# A minibinder against an Actinomycetes NAD-binding protein

The site on this NAD-binding protein from an Actinomycetes bacterium posed a problem of shape and polarity. Its largely helical surface mixed glycines and alanines, which offer little side chain to grip, with larger hydrophobic groups and a few charges. A binder had to cover the nonpolar surface without stranding those charges.

Target sequence, possibly one domain of the protein: MVHMGDLGSGLIAKLARNVVQYGSWLAAFEGQRIAEAAGIELSKLAAVIRASDAKIGGASTLMFRPTVAPMGPDDHEGLVGAMRAAAELAQKDLATALQTAAQLGLELPGALVTQKYCDSIFGVGEVL

Starting binder, 67 residues: GKEENEKLKQRLEEMIDEVEKTGTFNLKEFFEILDAVPKVDLSHENFQLLMKLIMLVMEAKEKEANQ

In silico complex, binder last:
Amino acid sequence: MVHMGDLGSGLIAKLARNVVQYGSWLAAFEGQRIAEAAGIELSKLAAVIRASDAKIGGASTLMFRPTVAPMGPDDHEGLVGAMRAAAELAQKDLATALQTAAQLGLELPGALVTQKYCDSIFGVGEVL
Amino acid sequence: GKEENEKLKQRLEEMIDEVEKTGTFNLKEFFEILDAVPKVDLSHENFQLLMKLIMLVMEAKEKEANQ
């Protein structure tokens, strides 16, 4: 692992923040595509999302572990179990969203990638 | 089912409020909540509350460890 100085670390942190920001905007855009195709007013969707973010938080709620490496035998069993349950629910929800989008004539490439990587996102990927 | 999700919701909301208000939490209750999650057909609302709770607890634990 290469140590970057305070200035270099600051630049990398800003780039990481930008990746989160623009990735979140792709997700918001894809949510808007579904809503618009289904005849839902986008201002109503926006109000729902803003209320949810204010109450629960957004993308940063994922960011509670000190590493992105998959959890293993040294991690608390309850946390691993909770994250497996979360990944399974997310995968099921995204499958439904993608099926609905297809019925509306839409492709959601961000949602597709998210579904593919659900286990990795929640830290319960390829490590047993 | 619906009843188990309502009970879990109440536990999640109470602990979130406690951590936000006081910056502290009951570690035993947190782990009991985590152990309960796989036993419930988790609702979307409880999924979101769970993620928020875990983040708050882990942040509180990190601050305590660094004092």
């Amino acid at each position: 692992m290469v140590h970057m100085g305070d200035l270099g670390s600051g630049l990398i942190a800003k780039l990481a923040r930008n990746v989160v920001q623009y990735g979140s905007w792709l997700a918001a855009f894809e949510g808007q595509r579904i809503a618009e195709a289904a005849g839902i007013e986008l201002s109503k969707l926006a109000a729902v999302i803003r209320a949810s973010d204010a109450k629960i938080g957004g993308a940063s709620t994922l960011m509670f572990r000190p590493t992105v490496a998959p959890m293993g035998p040294d991690d608390h069993e309850g946390l691993v179990g909770a994250m497996r349950a979360a990944a399974e629910l997310a995968q099921k929800d995204l499958a439904t969203a993608l099926q609905t989008a297809a019925q509306l004539g839409l492709e959601l490439p961000g949602a597709l990638v998210t579904q593919k990587y659900c286990d990795s996102i929640f830290g319960v990927g390829e490590v047993l | 089912g619906k009843e188990e999700n309502e009970k879990l919701k109440q536990r999640l909301e109470e602990m979130i409020d406690e951590v936000e208000k006081t910056g502290t939490f009951n570690l035993k209750e947190f782990f009991e909540i985590l152990d309960a999650v796989p036993k419930v057909d988790l609702s979307h609302e409880n999924f979101q509350l769970l993620m928020k709770l875990i983040m708050l607890v882990m942040e509180a634990k990190e601050k305590e460890a660094n004092q």

The binder met the site mainly through its second and third helices and the loop between them. All structures and the effects of all changes were computed, not measured. Each variant was made from the running best and compared with it, and only predicted improvements were carried forward.

## The loop and the third helix

Assessing S43P suggested unchanged binding to the target. The binder's loop residue Ser43 had only grazed target Leu89, and proline made no lasting contact. Binder Leu42 also lost target Leu89, and binder His44 lost its hydrogen bond and packing with target Asp93, apparently at little net cost. The starting design remained the running best.

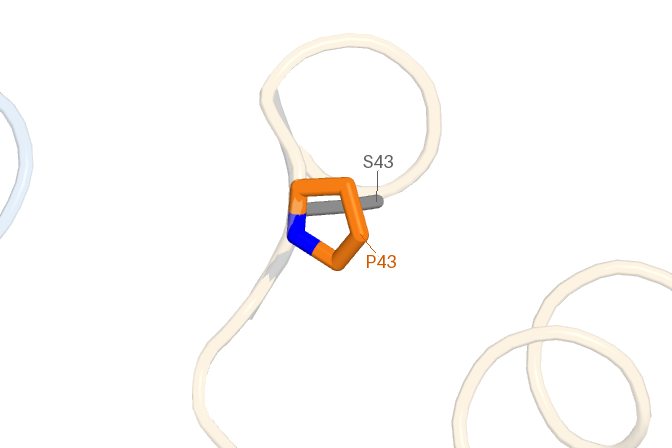
The binder's S43P change, with the old side chain gray and the new one orange; target residues, blue in the close-ups, are too distant to be drawn here. Dashes in these pictures mark polar contacts in a single prediction; the text counts only contacts that most of the models share.

Checked in silico, M58Y looked like an upgrade, and it became the running best. On the binder's third helix, Met58 and its replacement both rested against target Phe64, a loop residue. The partner was the same, so the gain may have come from a flat, rigid ring meeting Phe64 better than a flexible chain did.

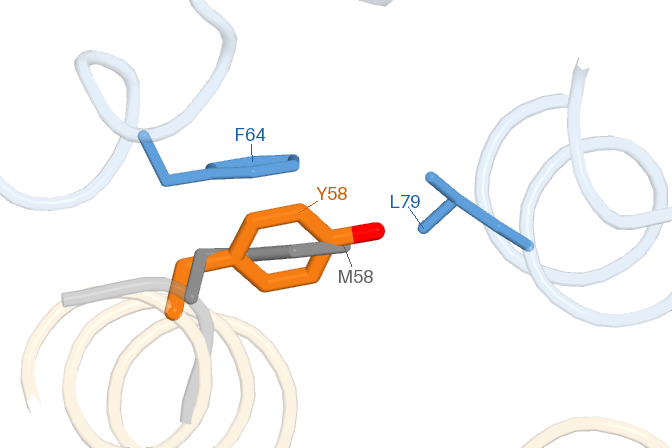
Binder change M58Y with target Phe64 and Leu79.

In the I54V variant, the predicted interaction was preserved. One turn earlier on that helix, Ile54 had touched target Phe64 and Leu79. Valine, a carbon shorter, reached only Phe64, while binder Leu50 picked up target Met83, perhaps in compensation. Ile54 stayed.

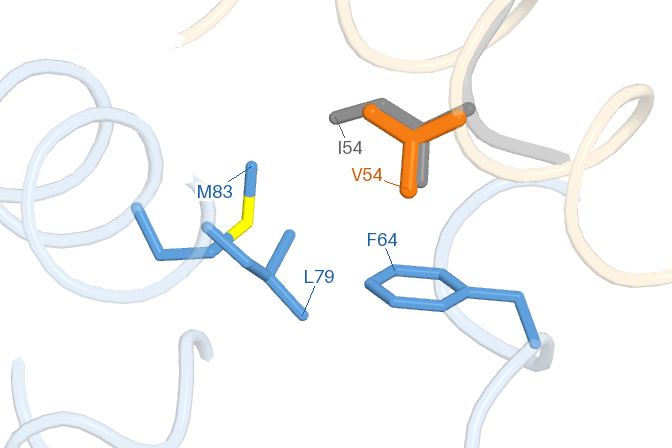
Binder change I54V with target Phe64, Leu79 and Met83.

For the Q48E variant, binding probably stayed level. Both glutamine and glutamate lay against target Ile56 from the third helix, while binder Phe47 lost a contact with target Ala90. The two side chains are alike in shape, and the new charge formed no salt bridge. Gln48 was retained.

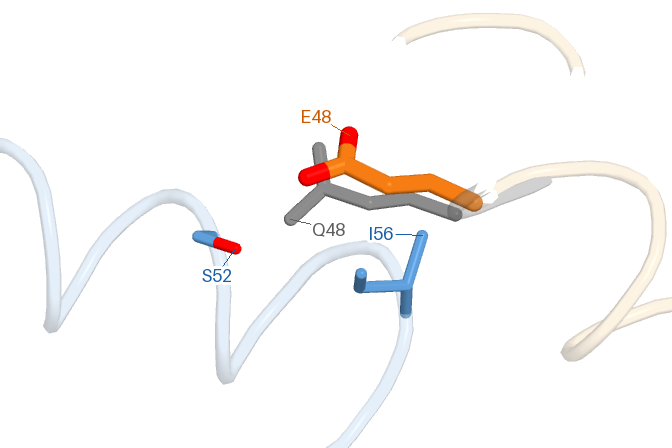
Binder change Q48E with target Ser52 and Ile56.

## The second helix and its neighbours

Evaluating P38I+L42M+Y58N suggested much poorer binding, and the set was dropped. In the second helix, Ile38 kept proline's contact with target Gly81, while in the loop Met42 met target Ala85 in place of Leu89. Asn58 still touched target Phe64 and hydrogen-bonded to its backbone. Binder Met51 also gained Phe64, and binder Phe47 lost target Ala90. Removing the ring at 58 was a plausible cost, but the three changes could not be separated.

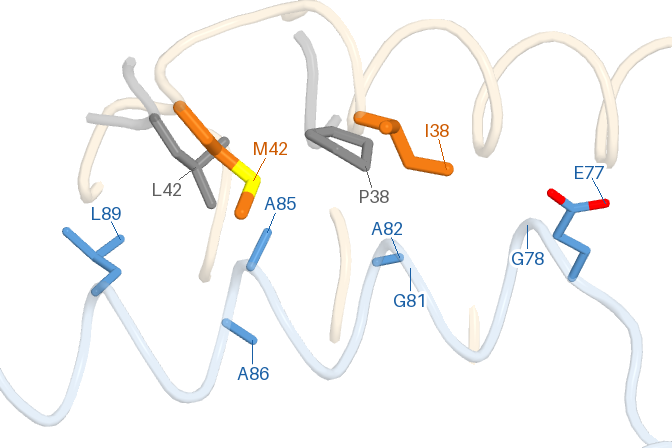
Binder changes P38I+L42M with target Glu77, Gly78, Gly81, Ala82, Ala85, Ala86 and Leu89.

L34R+F47I+K52I looked like a severe downgrade in silico and was discarded. The binder could not be placed reliably, so its new contacts were unknown. Leu34, on the second helix, had covered target Gly78 and Leu79. On the third, Phe47 had contacted target Ala86, Leu89, Ala90 and Phe122, and Lys52 had lain against target Lys55 and Ile56, hydrogen-bonding to the Lys55 backbone. Arginine brought charge to a nonpolar patch and isoleucine could not make that side-chain bond, but any of the changes might have been responsible.

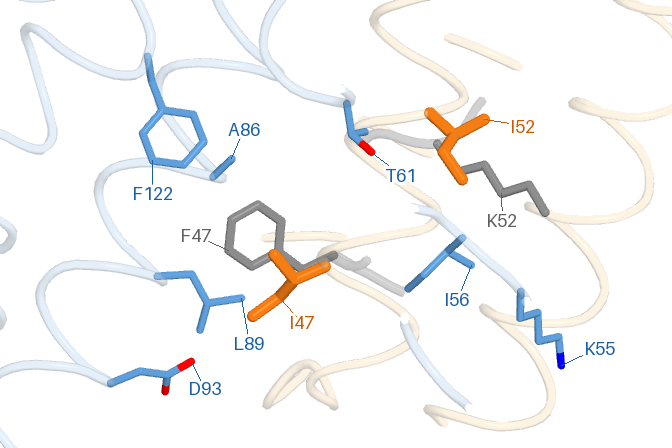
Binder changes F47I+K52I with target Lys55, Ile56, Thr61, Ala86, Leu89, Asp93 and Phe122.

In the F31L variant, the modelled interaction held steady. Leucine sat against the target's loop residue His76 as the second helix's Phe31 had, suggesting that this contact did not require a ring. The change was not adopted.

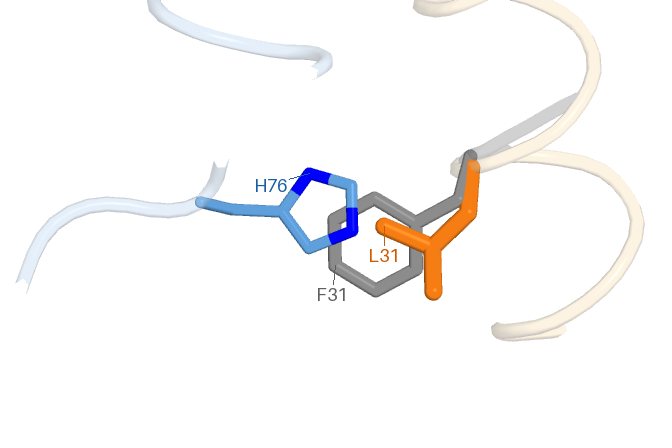
Binder change F31L with target His76.

For the E4A+F31Y+H44T variant, binding probably improved, and all three changes entered the running best. Position 4, in the first helix, had no stable target contact before or after, and Tyr31 kept the contact with target His76. At the start of the third helix, His44 had by now only brushed target Asp93, whereas Thr44 hydrogen-bonded to it. A hydroxyl suits a carboxylate, which made this an attractive explanation, though no variant isolated it.

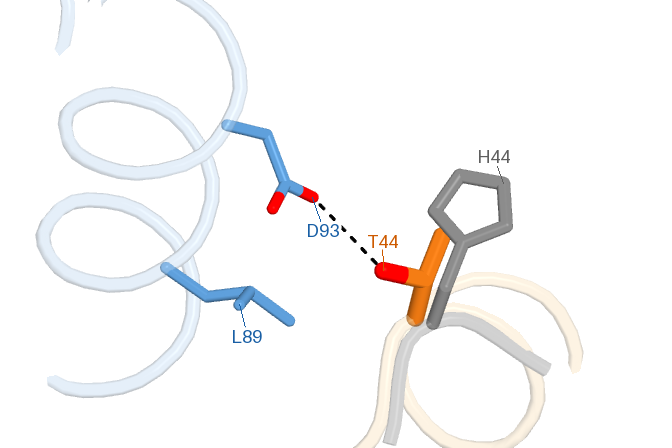
Binder change H44T with target Leu89 and Asp93.

## Along the face of the third helix

Assessing M55S suggested no real difference in binding. The much smaller serine still touched target Thr61, so methionine's long chain seemed to add little there. Met55 remained in place.

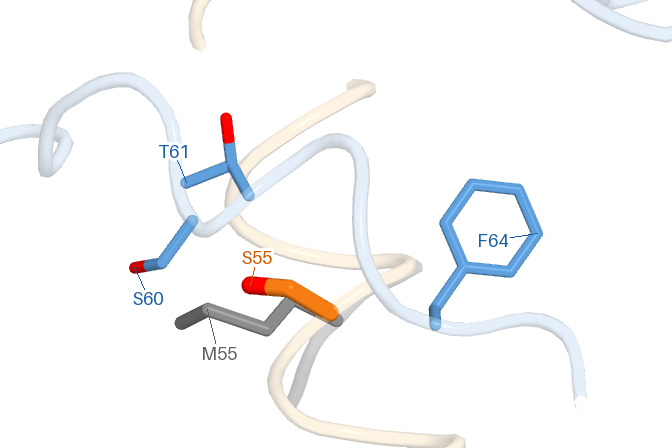
Binder change M55S with target Ser60, Thr61 and Phe64.

Checked computationally, Q48F came out as an upgrade and was carried forward. Binder position 48 still met target Ile56, now with a ring in place of a polar amide. Since glutamate had made no difference, the likely benefit was a broader nonpolar face against the isoleucine.

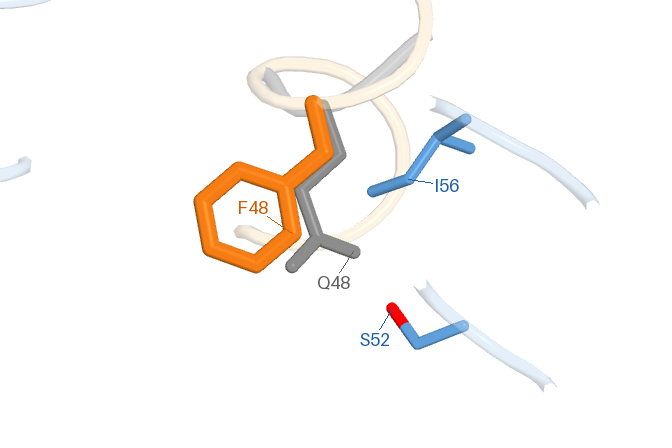
Binder change Q48F with target Ser52 and Ile56.

In the L34I+L42E+F47N variant, the predicted interaction was weakened, and none of the changes was kept. Ile34 held target Gly78 but lost Leu79. Glu42 stayed against target Leu89 and added a salt bridge to target Lys92. Asn47 kept only Leu89, giving up target Ala86, Ala90 and Phe122.

Elsewhere, binder Val37 lost target Ala82, and binder Pro38 moved from target Gly81 to Ala85. Binder Glu13 and Leu49 came against target Lys55 as binder Lys52 stopped packing there. The lost nonpolar contacts plausibly outweighed the salt bridge, although no single change could be blamed.

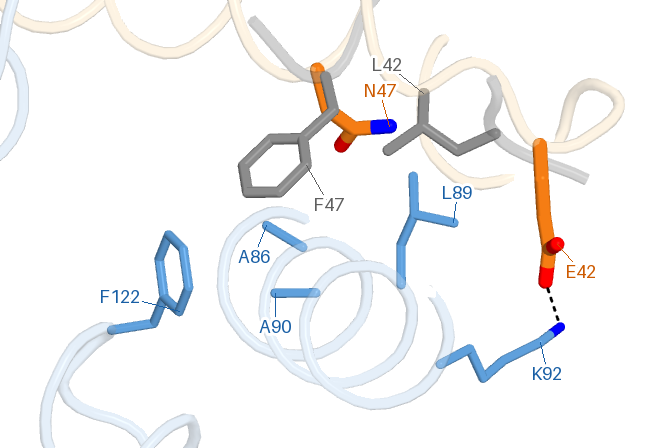
Binder changes F47N+L42E with target Ala86, Leu89, Ala90, Lys92 and Phe122.

For the F47L variant, binding probably strengthened, making it the running best. Leu47 kept target Ala86 and Leu89 but no longer reached Ala90 or Phe122, so the contacts alone did not explain the gain. A smaller, still hydrophobic side chain may have let the helices settle together more easily. Isoleucine and asparagine had been tried here only alongside other changes, which left their own effects unknown.

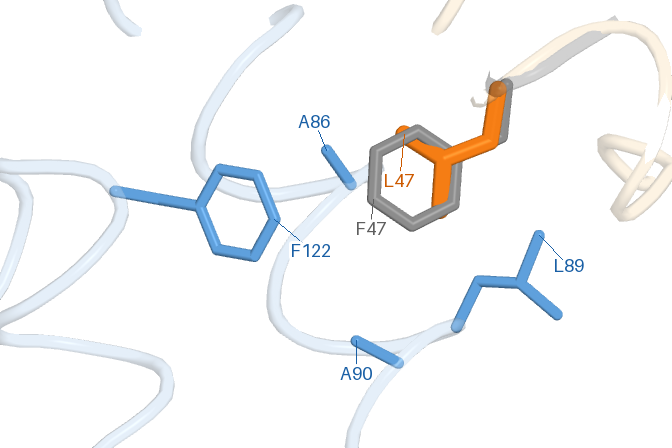
Binder change F47L with target Ala86, Leu89, Ala90 and Phe122.

## Rings and polar groups around the site

Evaluating Y58F suggested that binding was unaffected. Phenylalanine met target Phe64 as tyrosine had, supporting the inference that the ring, rather than its hydroxyl, gave the advantage over methionine. Tyr58 stayed.

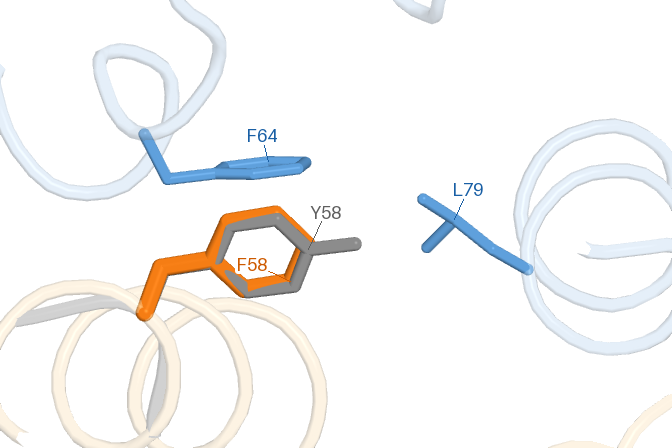
Binder change Y58F with target Phe64 and Leu79.

F48Y looked like a wash in silico, and Phe48 was retained. Either ring lay against target Ile56. Target Lys55 lost both its salt bridge to binder Glu45 and its like-charge neighbour, binder Lys9, and these effects may have offset each other.

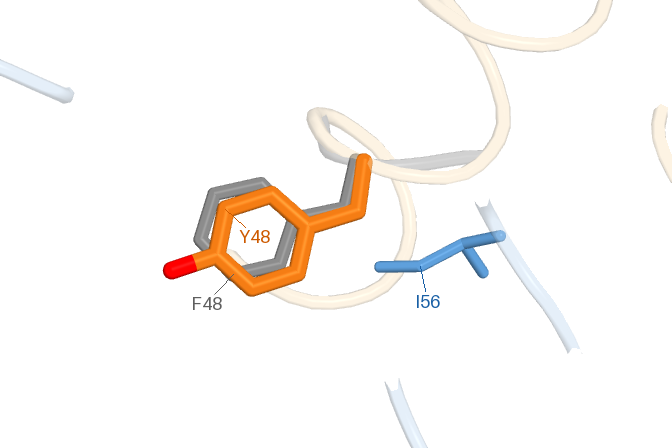
Binder change F48Y with target Ile56.

In the E45D variant, the computed interaction was maintained. On the third helix, the shorter aspartate lost glutamate's salt bridge to target Lys55 and found no other steady partner. Binder Lys9 again ceased to lie near Lys55. The bridge was either worth little or balanced by the relieved repulsion, and Glu45 was kept.

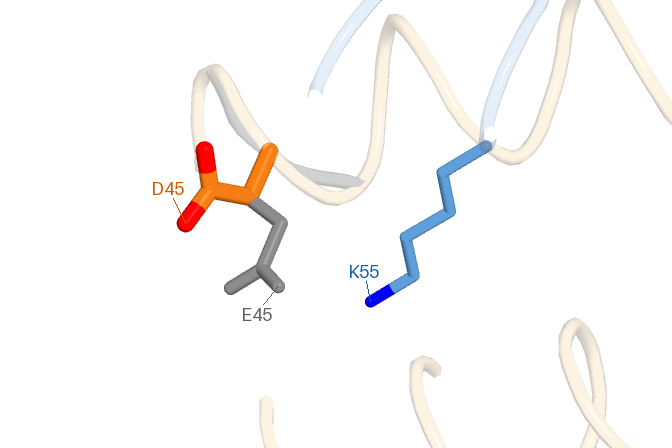
Binder change E45D with target Lys55.

For the Y31H variant, binding probably persisted unchanged. His31 kept the packing against target His76 and added a hydrogen bond to it. That bond may merely have replaced bonds to water, and Tyr31 stayed.

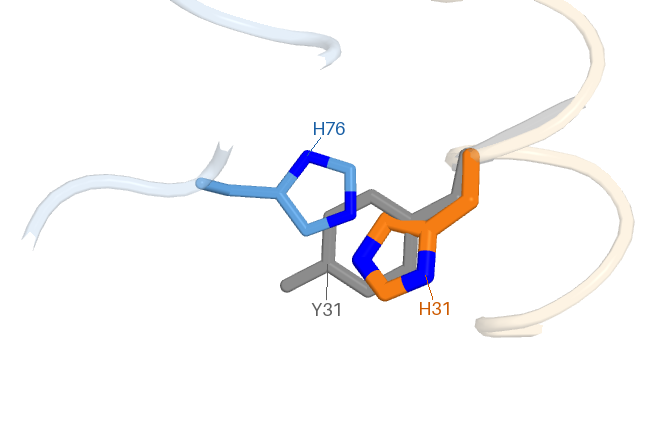
Binder change Y31H with target His76.

Assessing L34H suggested far poorer binding, and the change was rejected. His34 still touched target Gly78 and Leu79 and also reached Ala82. Despite the added contact, a rigid, polar ring probably fitted this nonpolar patch badly and shed water without gaining a hydrogen bond. Both multiple-change variants that replaced Leu34 had also fared worse, but only this one isolated the position.

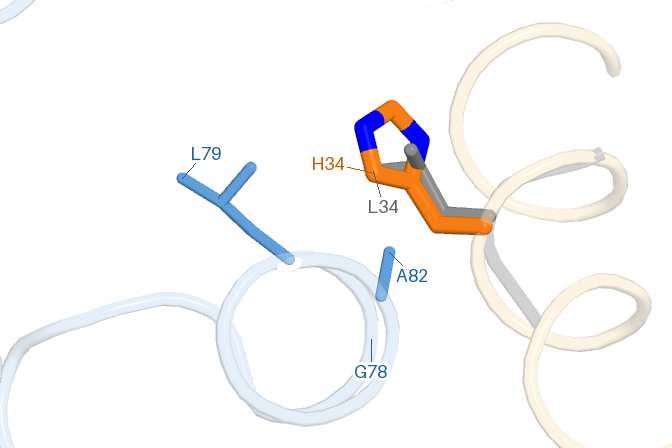
Binder change L34H with target Gly78, Leu79 and Ala82.

## The assembled interface

The best design overall carried E4A+F31Y+H44T+F47L+Q48F+M58Y. It was predicted to bind far better than the start, with a confidently modelled interface.

Final sequence: GKEANEKLKQRLEEMIDEVEKTGTFNLKEFYEILDAVPKVDLSTENLFLLMKLIMLVYEAKEKEANQ

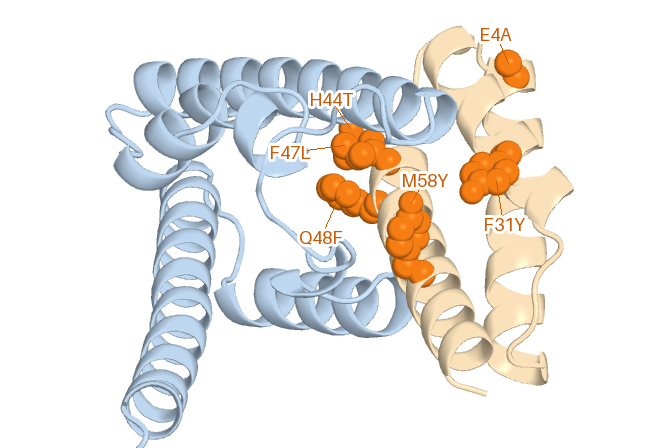
The whole final complex, with the target pale blue, the binder pale orange and the side chains that differ from the start as orange spheres.

## What this target wanted

The predictions favored well-fitted hydrophobic side chains: leucine at binder position 34 over target Gly78 and Leu79, leucine at 47 against target Ala86 and Leu89, and phenylalanine or tyrosine at both 48 and 58, against target Ile56 and Phe64 respectively. Binder Met51 spanned target Thr61, Leu62, Met83 and Phe122, but was never varied. Binder Thr44 and Lys52 supplied hydrogen bonds to target Asp93 and the Lys55 backbone, though neither was tested alone. Binder positions 31, 43, 45, 54 and 55 tolerated the single changes tried.

The clearest thing to avoid was histidine at binder position 34, and probably other polar groups there. Asparagine at 47 or 58 was suspect, on weaker evidence from combined changes. An added hydrogen bond, salt bridge or contact did not reliably improve predicted binding; the models appeared to reward a side chain whose size and polarity matched the surface beneath it.